Side-chain edits in a nanobody directed at a Methanolacinia phosphatase

The starting design was a 113-residue nanobody modelled against a low molecular weight protein-tyrosine phosphatase from Methanolacinia, with its three CDR loops laid across a strand and a helix of the target. All structures and binding effects described here were computed, and none was measured in the laboratory. Residues are numbered sequentially along each chain, without an antibody numbering scheme.

Target sequence: MRIVNENRSVLFICTHNSVRSFMAEYIGRSKYPDIVFRSAGIYPLEPDPAAGAVLKEEGIDTGDHRPSTIGSYSGDCFDLIVFMCPHAMRNAYSLPKSKEILLHEISVPAGGTGNLSGFRELRDSLKVFIDEIAETIRI

Starting design: QVQLVESGGGLVQPGRSLRLSCAASGYSSTFLRMAWYRQAPGKQRELVASIRTSGITNYADSVKGRFTISRDNGKNTVYLQMNSLKPEDTAVYYCNVLAPIYWGQGTQVTVSS

In CDR1, Ser29 rested on the target's Leu103, and Leu32 lay against its Leu80, Leu102 and Thr136. CDR2 gathered around the target's Glu100, with hydrogen bonds from Thr53 and Ser54 and a salt bridge from Arg52, which also reached the target's Thr136. In CDR3, Leu98, Ala99 and Ile101 met the target helix bearing Phe129, Glu132 and Thr136, while Pro100 touched the target's His104. Each variant carried one edit and was compared with the parent, the best design up to that point.

The edit I101L, in CDR3, was predicted to be favorable to binding. The binder's Ile101 had leaned on the target's Glu132 and hydrogen-bonded to it through its backbone. Leucine kept the bond but lost the packing, while the binder's Ala99 gained contact with Glu132 and its Thr30 formed a backbone-to-backbone hydrogen bond with the target's Leu103. The benefit may thus have come from a small resettling of the loops. I101L was carried forward.

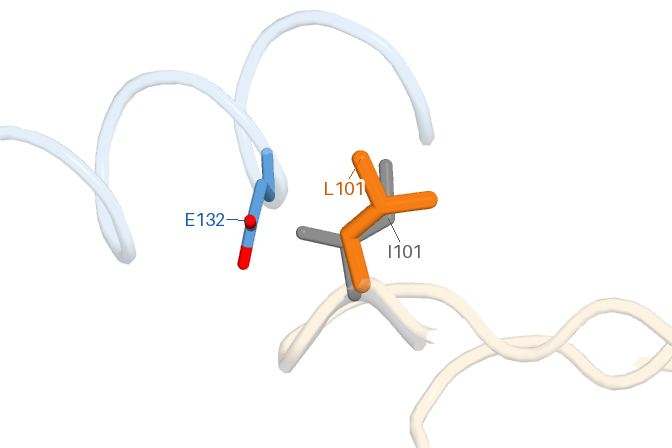
I101L beside the target's Glu132, with the old side chain in gray, the new one in orange and target residues in blue. Each close-up shows one of several predicted models, with close polar atoms joined by dashes; some don't hold up in repeat predictions, and the text doesn't count them.

The neighboring edit P100R was likely a large setback for predicted binding. The binder's Pro100 had only grazed the target's His104 and Glu132. Arginine formed a salt bridge with the target's Glu135, but the nanobody shifted. Although its Leu32 gained a backbone hydrogen bond to Glu132, its Ser28, Ser29 and Thr30 lost contacts with the target's Glu105 and Leu103. The new charge pair apparently could not repay the loosening of CDR1.

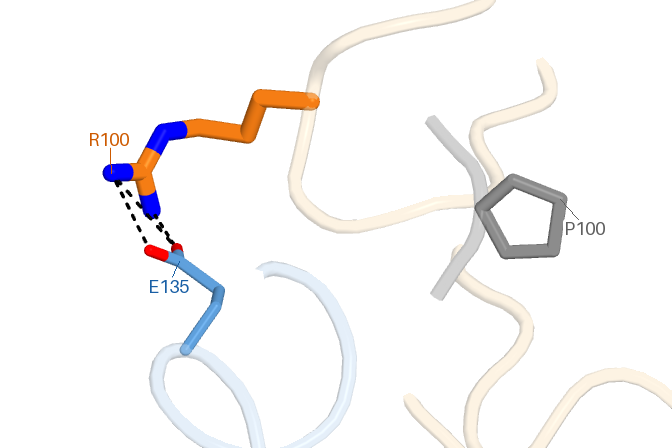
P100R and the target's Glu135, with the parent laid onto the new pose.

The binder bearing P100A was predicted to engage the target far less tightly than the parent did. It could not be placed reliably, so its contacts are unknown. Proline's light touch on the target's His104 and Glu132 hardly explains so large a loss. Its ring restricts the backbone, however, and both arginine and alanine may have released a shape that CDR3 needed.

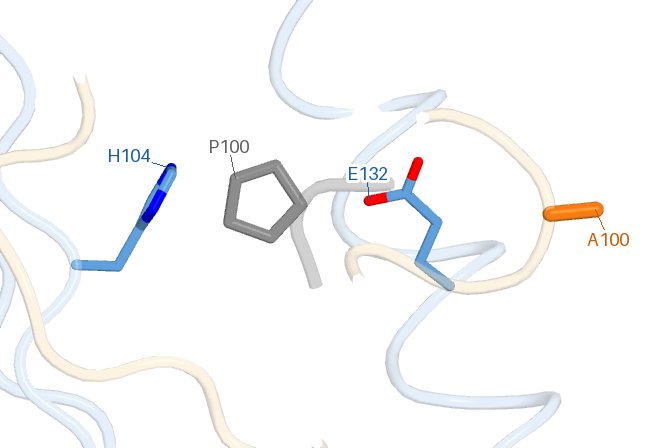
P100A laid onto the parent's pose, near the target's His104 and Glu132.

With T53E, in CDR2, the modelled complex seemed much more loosely bound. The binder's Thr53 had hydrogen-bonded to the target's Glu100, whereas the variant found no dependable position. A glutamate here would bring a negative charge close to that of Glu100, making repulsion a plausible cause.

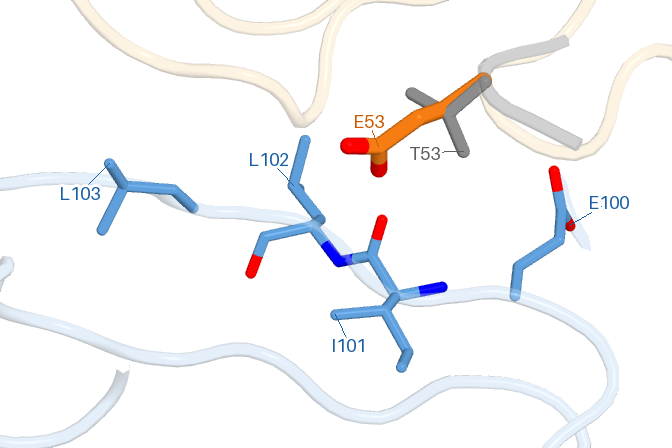
T53E laid onto the parent's pose, beside the target's Glu100, Ile101, Leu102 and Leu103.

The edit A99S, in CDR3, appeared strongly unfavorable to predicted binding. The binder's Ala99 had sat against the target's Phe129 and Glu132, and with serine the placement became uncertain. Serine adds only a hydroxyl, but that group may be costly to bury beside an aromatic ring without a hydrogen-bonding partner.

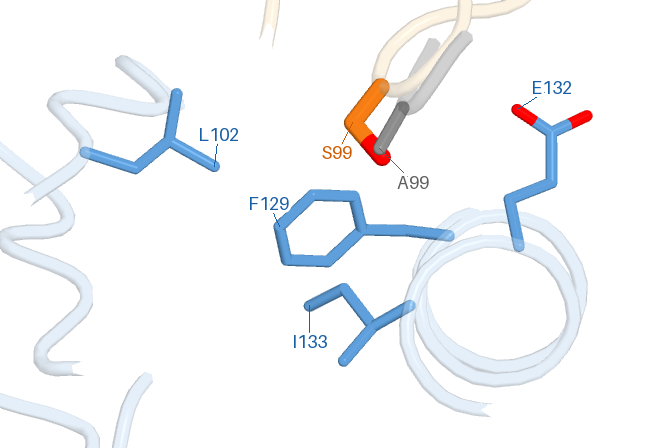
A99S among the target's Leu102, Phe129, Glu132 and Ile133.

In CDR1, S29L was predicted to be a major setback. The binder's Ser29 had contacted the target's Leu103 and hydrogen-bonded to the backbone of its Glu105. The leucine variant gave no trustworthy arrangement. Leucine is bulkier and its side chain cannot hydrogen-bond, so it probably suited this exposed stretch of target backbone poorly.

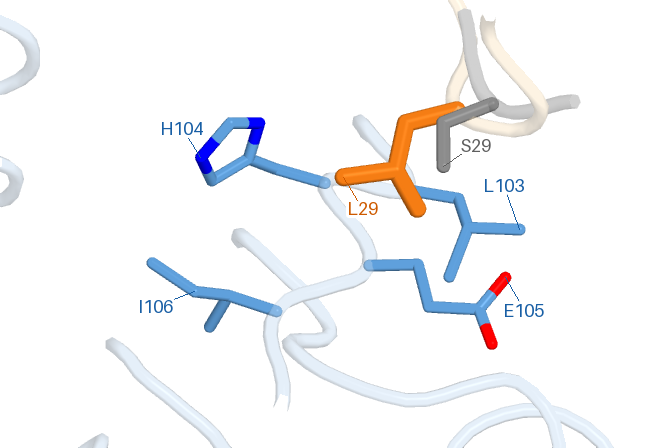
S29L laid onto the parent's pose, along the target's Leu103, His104, Glu105 and Ile106.

The binder bearing L98K was expected to engage the target more tightly than the parent did. Its Leu98, in CDR3, had lain against the target's Glu132. Lysine preserved that contact and added a salt bridge to the target's Glu135. It seems well matched to this acidic helix face, since its hydrocarbon stem can pack much as leucine does while its tip carries a positive charge. Unlike P100R, it reached Glu135 with the proline still in place. L98K joined I101L in the parent.

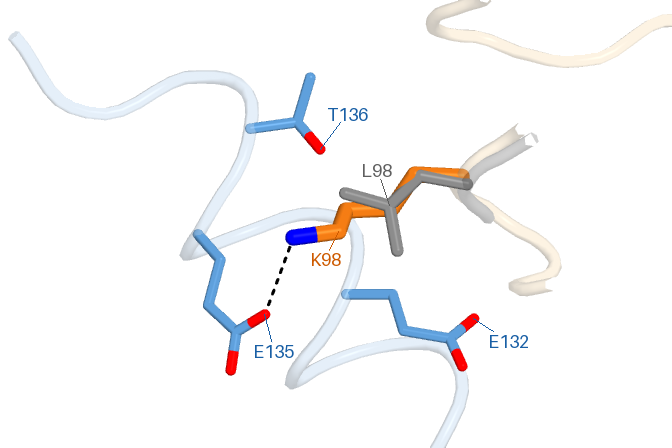
L98K near the target's Glu132, Glu135 and Thr136.

With R52S, in CDR2, the complex seemed far more loosely bound in the prediction. The binder's Arg52 had spanned strand and helix, lying against the target's Glu100 and Thr136, forming a salt bridge with the former and a hydrogen bond to the backbone of the latter. Serine managed only a hydrogen bond to Glu100. The binder's Leu32 gained contact with that glutamate, but Ser54 lost its packing there, and Lys98 and Leu101 lost theirs against the target's Glu132. Arginine's reach and charge appear to have steadied more than its own loop.

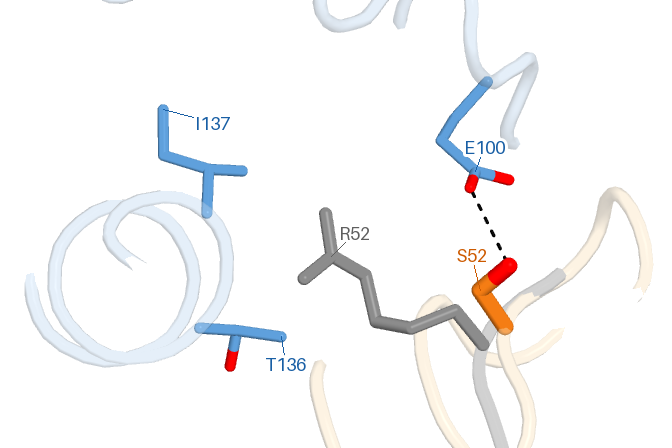
R52S near the target's Glu100, Thr136 and Ile137.

At the same position, R52Y was also predicted to be highly unfavorable to binding, and the variant had no well-defined place on the target. Tyrosine restores bulk and can donate a hydrogen bond, but it is rigid and uncharged and cannot form arginine's salt bridge with the target's Glu100. Together with serine, it suggested that neither polarity nor size was sufficient here.

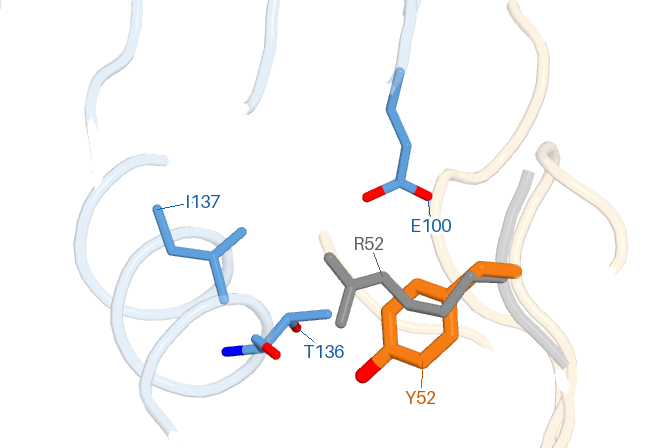
R52Y laid onto the parent's pose, near the target's Glu100, Thr136 and Ile137.

The edit S29D was likely a wash for predicted binding. In this parent, the binder's Ser29 simply rested on the target's Leu103. Aspartate kept that contact, added one with the target's His104 and hydrogen-bonded to the backbone of its Glu105, but also brought a negative charge near that glutamate. These effects may have cancelled, and serine was retained. The contrast with leucine suggested that the position prefers a short polar side chain.

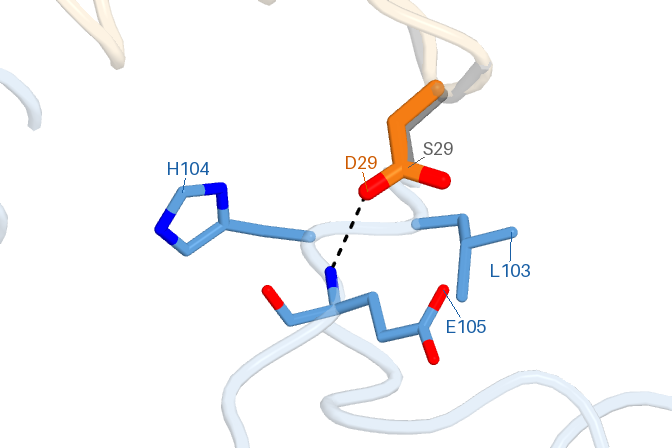
S29D beside the target's Leu103, His104 and Glu105.

The binder bearing S28T was predicted to engage the target about as tightly as the parent did. Serine and threonine at this CDR1 position both made only glancing contact with the target's Glu105. The hydroxyl was preserved and the added methyl group apparently found little to do, so the edit was not adopted.

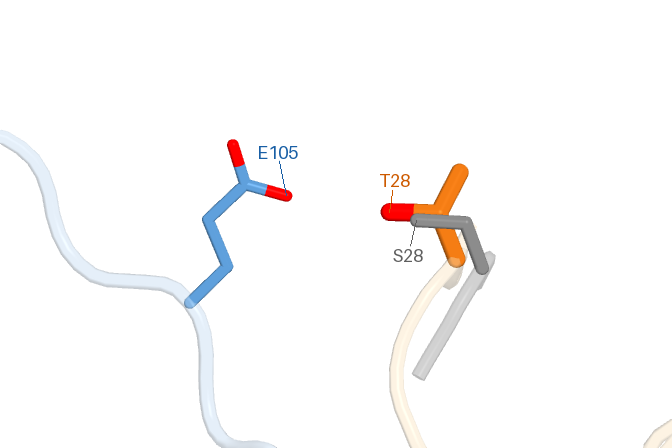
S28T beside the target's Glu105.

With T53I, the modelled complex seemed more tightly bound. The binder's Thr53 had hydrogen-bonded to the target's Glu100 through both backbone and side chain, and isoleucine exchanged these bonds for packing against the same residue. Elsewhere, the binder's Ser29 gained a hydrogen bond to the backbone of the target's Leu103, and Leu32 lost contact with the target's Leu102. Glutamate has a nonpolar stem, and covering it may have been worth more than further hydrogen bonds where Arg52 and Ser54 already supplied polar partners. T53I was carried forward with I101L and L98K.

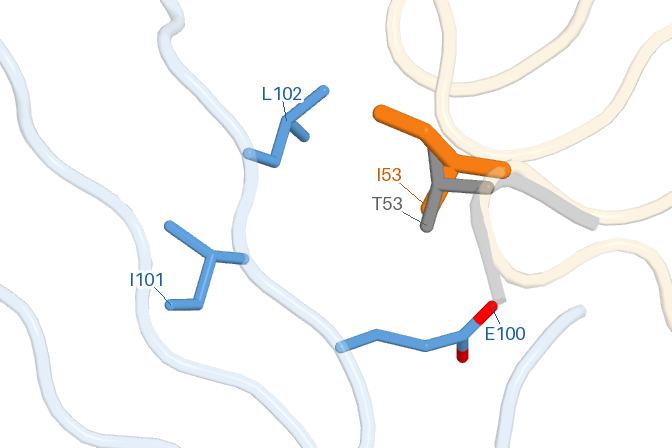
T53I beside the target's Glu100, Ile101 and Leu102.

In CDR1, L32I appeared very unfavorable to predicted binding. Isoleucine touched the target's Leu80 and Thr136 just as leucine had, and the only contact lost was between the binder's Lys98 and the target's Glu132. That does little to explain the size of the effect. Branching closer to the backbone may have fitted poorly in this space between strand and helix.

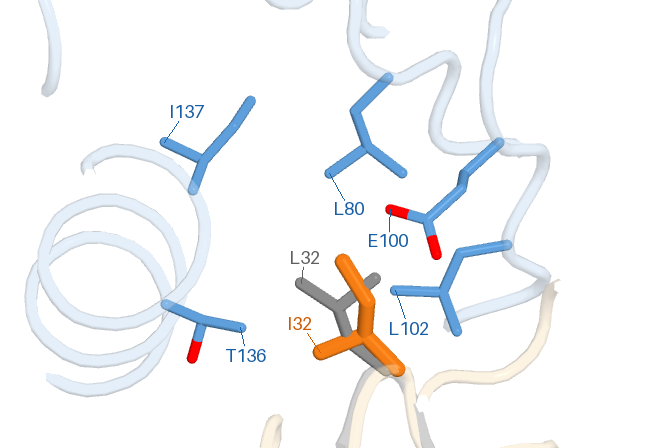
L32I among the target's Leu80, Glu100, Leu102, Thr136 and Ile137.

The edit A99T was likely a severe setback for predicted binding. The binder's Ala99 had been nestled against the target's Phe129, and the threonine variant could not be positioned with any certainty. Like serine, threonine adds both volume and a hydroxyl. The two results pointed to a snug, nonpolar site, although they could not separate crowding from polarity.

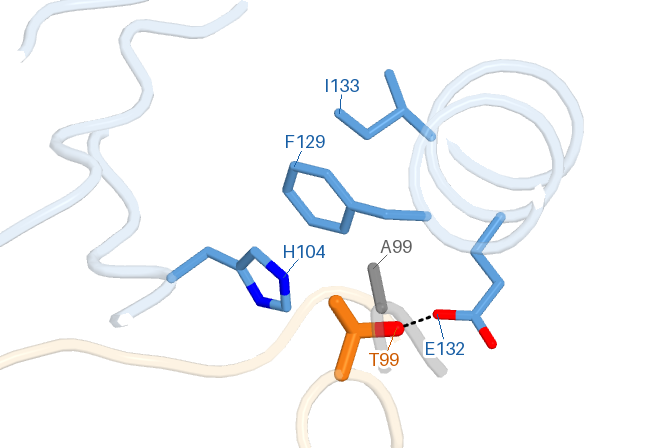
A99T among the target's His104, Phe129, Glu132 and Ile133.

The binder bearing I53L was expected to hold the target about as tightly as the parent did. Leucine kept isoleucine's contact with the target's Glu100, added a backbone hydrogen bond to it and reached the target's Leu102, while the binder's Leu32 also came against Glu100. The extra contacts brought no clear advantage, which suggested that either aliphatic shape would serve. Isoleucine stayed.

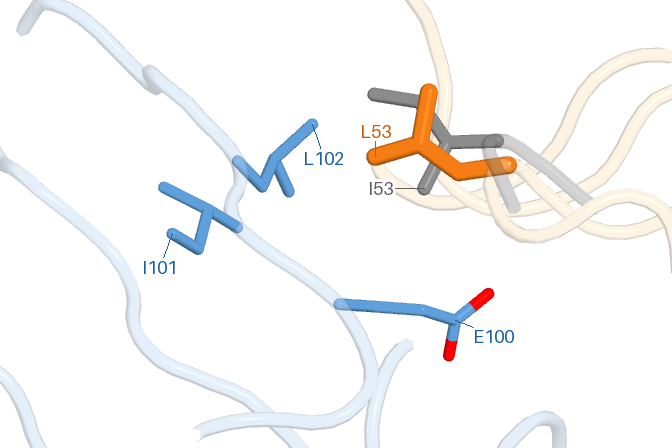
I53L beside the target's Glu100, Ile101 and Leu102.

With P100F, the computed complex seemed much more loosely bound. The binder's Pro100 had rested on the target's His104. An aromatic ring might in principle stack with histidine, but no credible binding arrangement emerged. Charged, small and aromatic replacements had now all fared badly, consistent with a need for proline's backbone constraint.

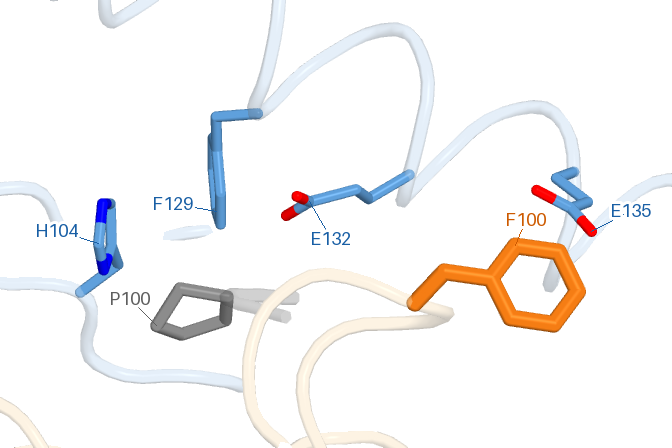
P100F laid onto the parent's pose, near the target's His104, Phe129, Glu132 and Glu135.

The edit I53F was predicted to be markedly unfavorable to binding. Where isoleucine had covered the target's Glu100, phenylalanine lay against the target's Ile101 instead. The hydrogen bonds of CDR1 also changed: Ser29 switched from the backbone of the target's Leu103 to that of Glu105, Thr30 gained bonds to Leu103, and Ser28 lost its bond to Glu105. The ring was perhaps too large or rigid to sit over Glu100 as isoleucine and leucine did, and the parent was kept.

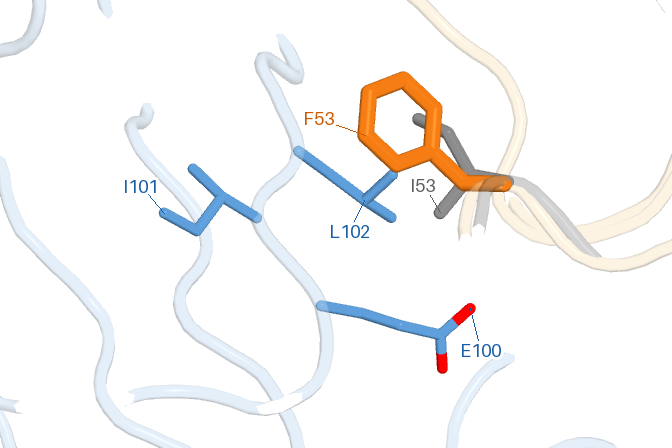
I53F beside the target's Glu100, Ile101 and Leu102.

The best design overall combined T53I, L98K and I101L. It was predicted to bind far better than the starting design, and its interface was modelled with confidence.

Final design: QVQLVESGGGLVQPGRSLRLSCAASGYSSTFLRMAWYRQAPGKQRELVASIRISGITNYADSVKGRFTISRDNGKNTVYLQMNSLKPEDTAVYYCNVKAPLYWGQGTQVTVSS

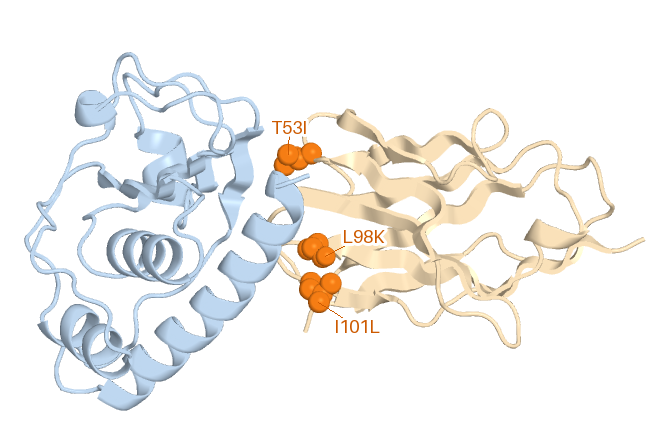
The whole final complex, with the target in pale blue, the binder in pale orange and the side chains that differ from the start as orange spheres.

For this target, the predictions favor a binder that joins the strand from Glu100 to His104 with the helix from Phe129 to Thr136. At the target's Glu100, they favor the long, positive Arg52, which also reaches Thr136, alongside a hydrogen-bonding Ser54 and an isoleucine or leucine at binder position 53. On the helix, they favor Lys98 lying along the target's Glu132 and pairing with Glu135, a small nonpolar Ala99 against Phe129, and Leu101 with its backbone bonded to Glu132. The binder's Pro100 appears to be needed beside the target's His104, as does Leu32 against the target's Leu80 and Thr136. Short polar residues at binder positions 28 and 29 suit the target's Leu103 and Glu105, with some latitude in their identity.

The predictions disfavor replacing the binder's Arg52 or Pro100, even when the latter change offers a salt bridge. They also argue against an acidic or aromatic residue at binder position 53, a hydroxyl-bearing one at 99, a bulky hydrophobic one at 29, and even the modest change from leucine to isoleucine at 32.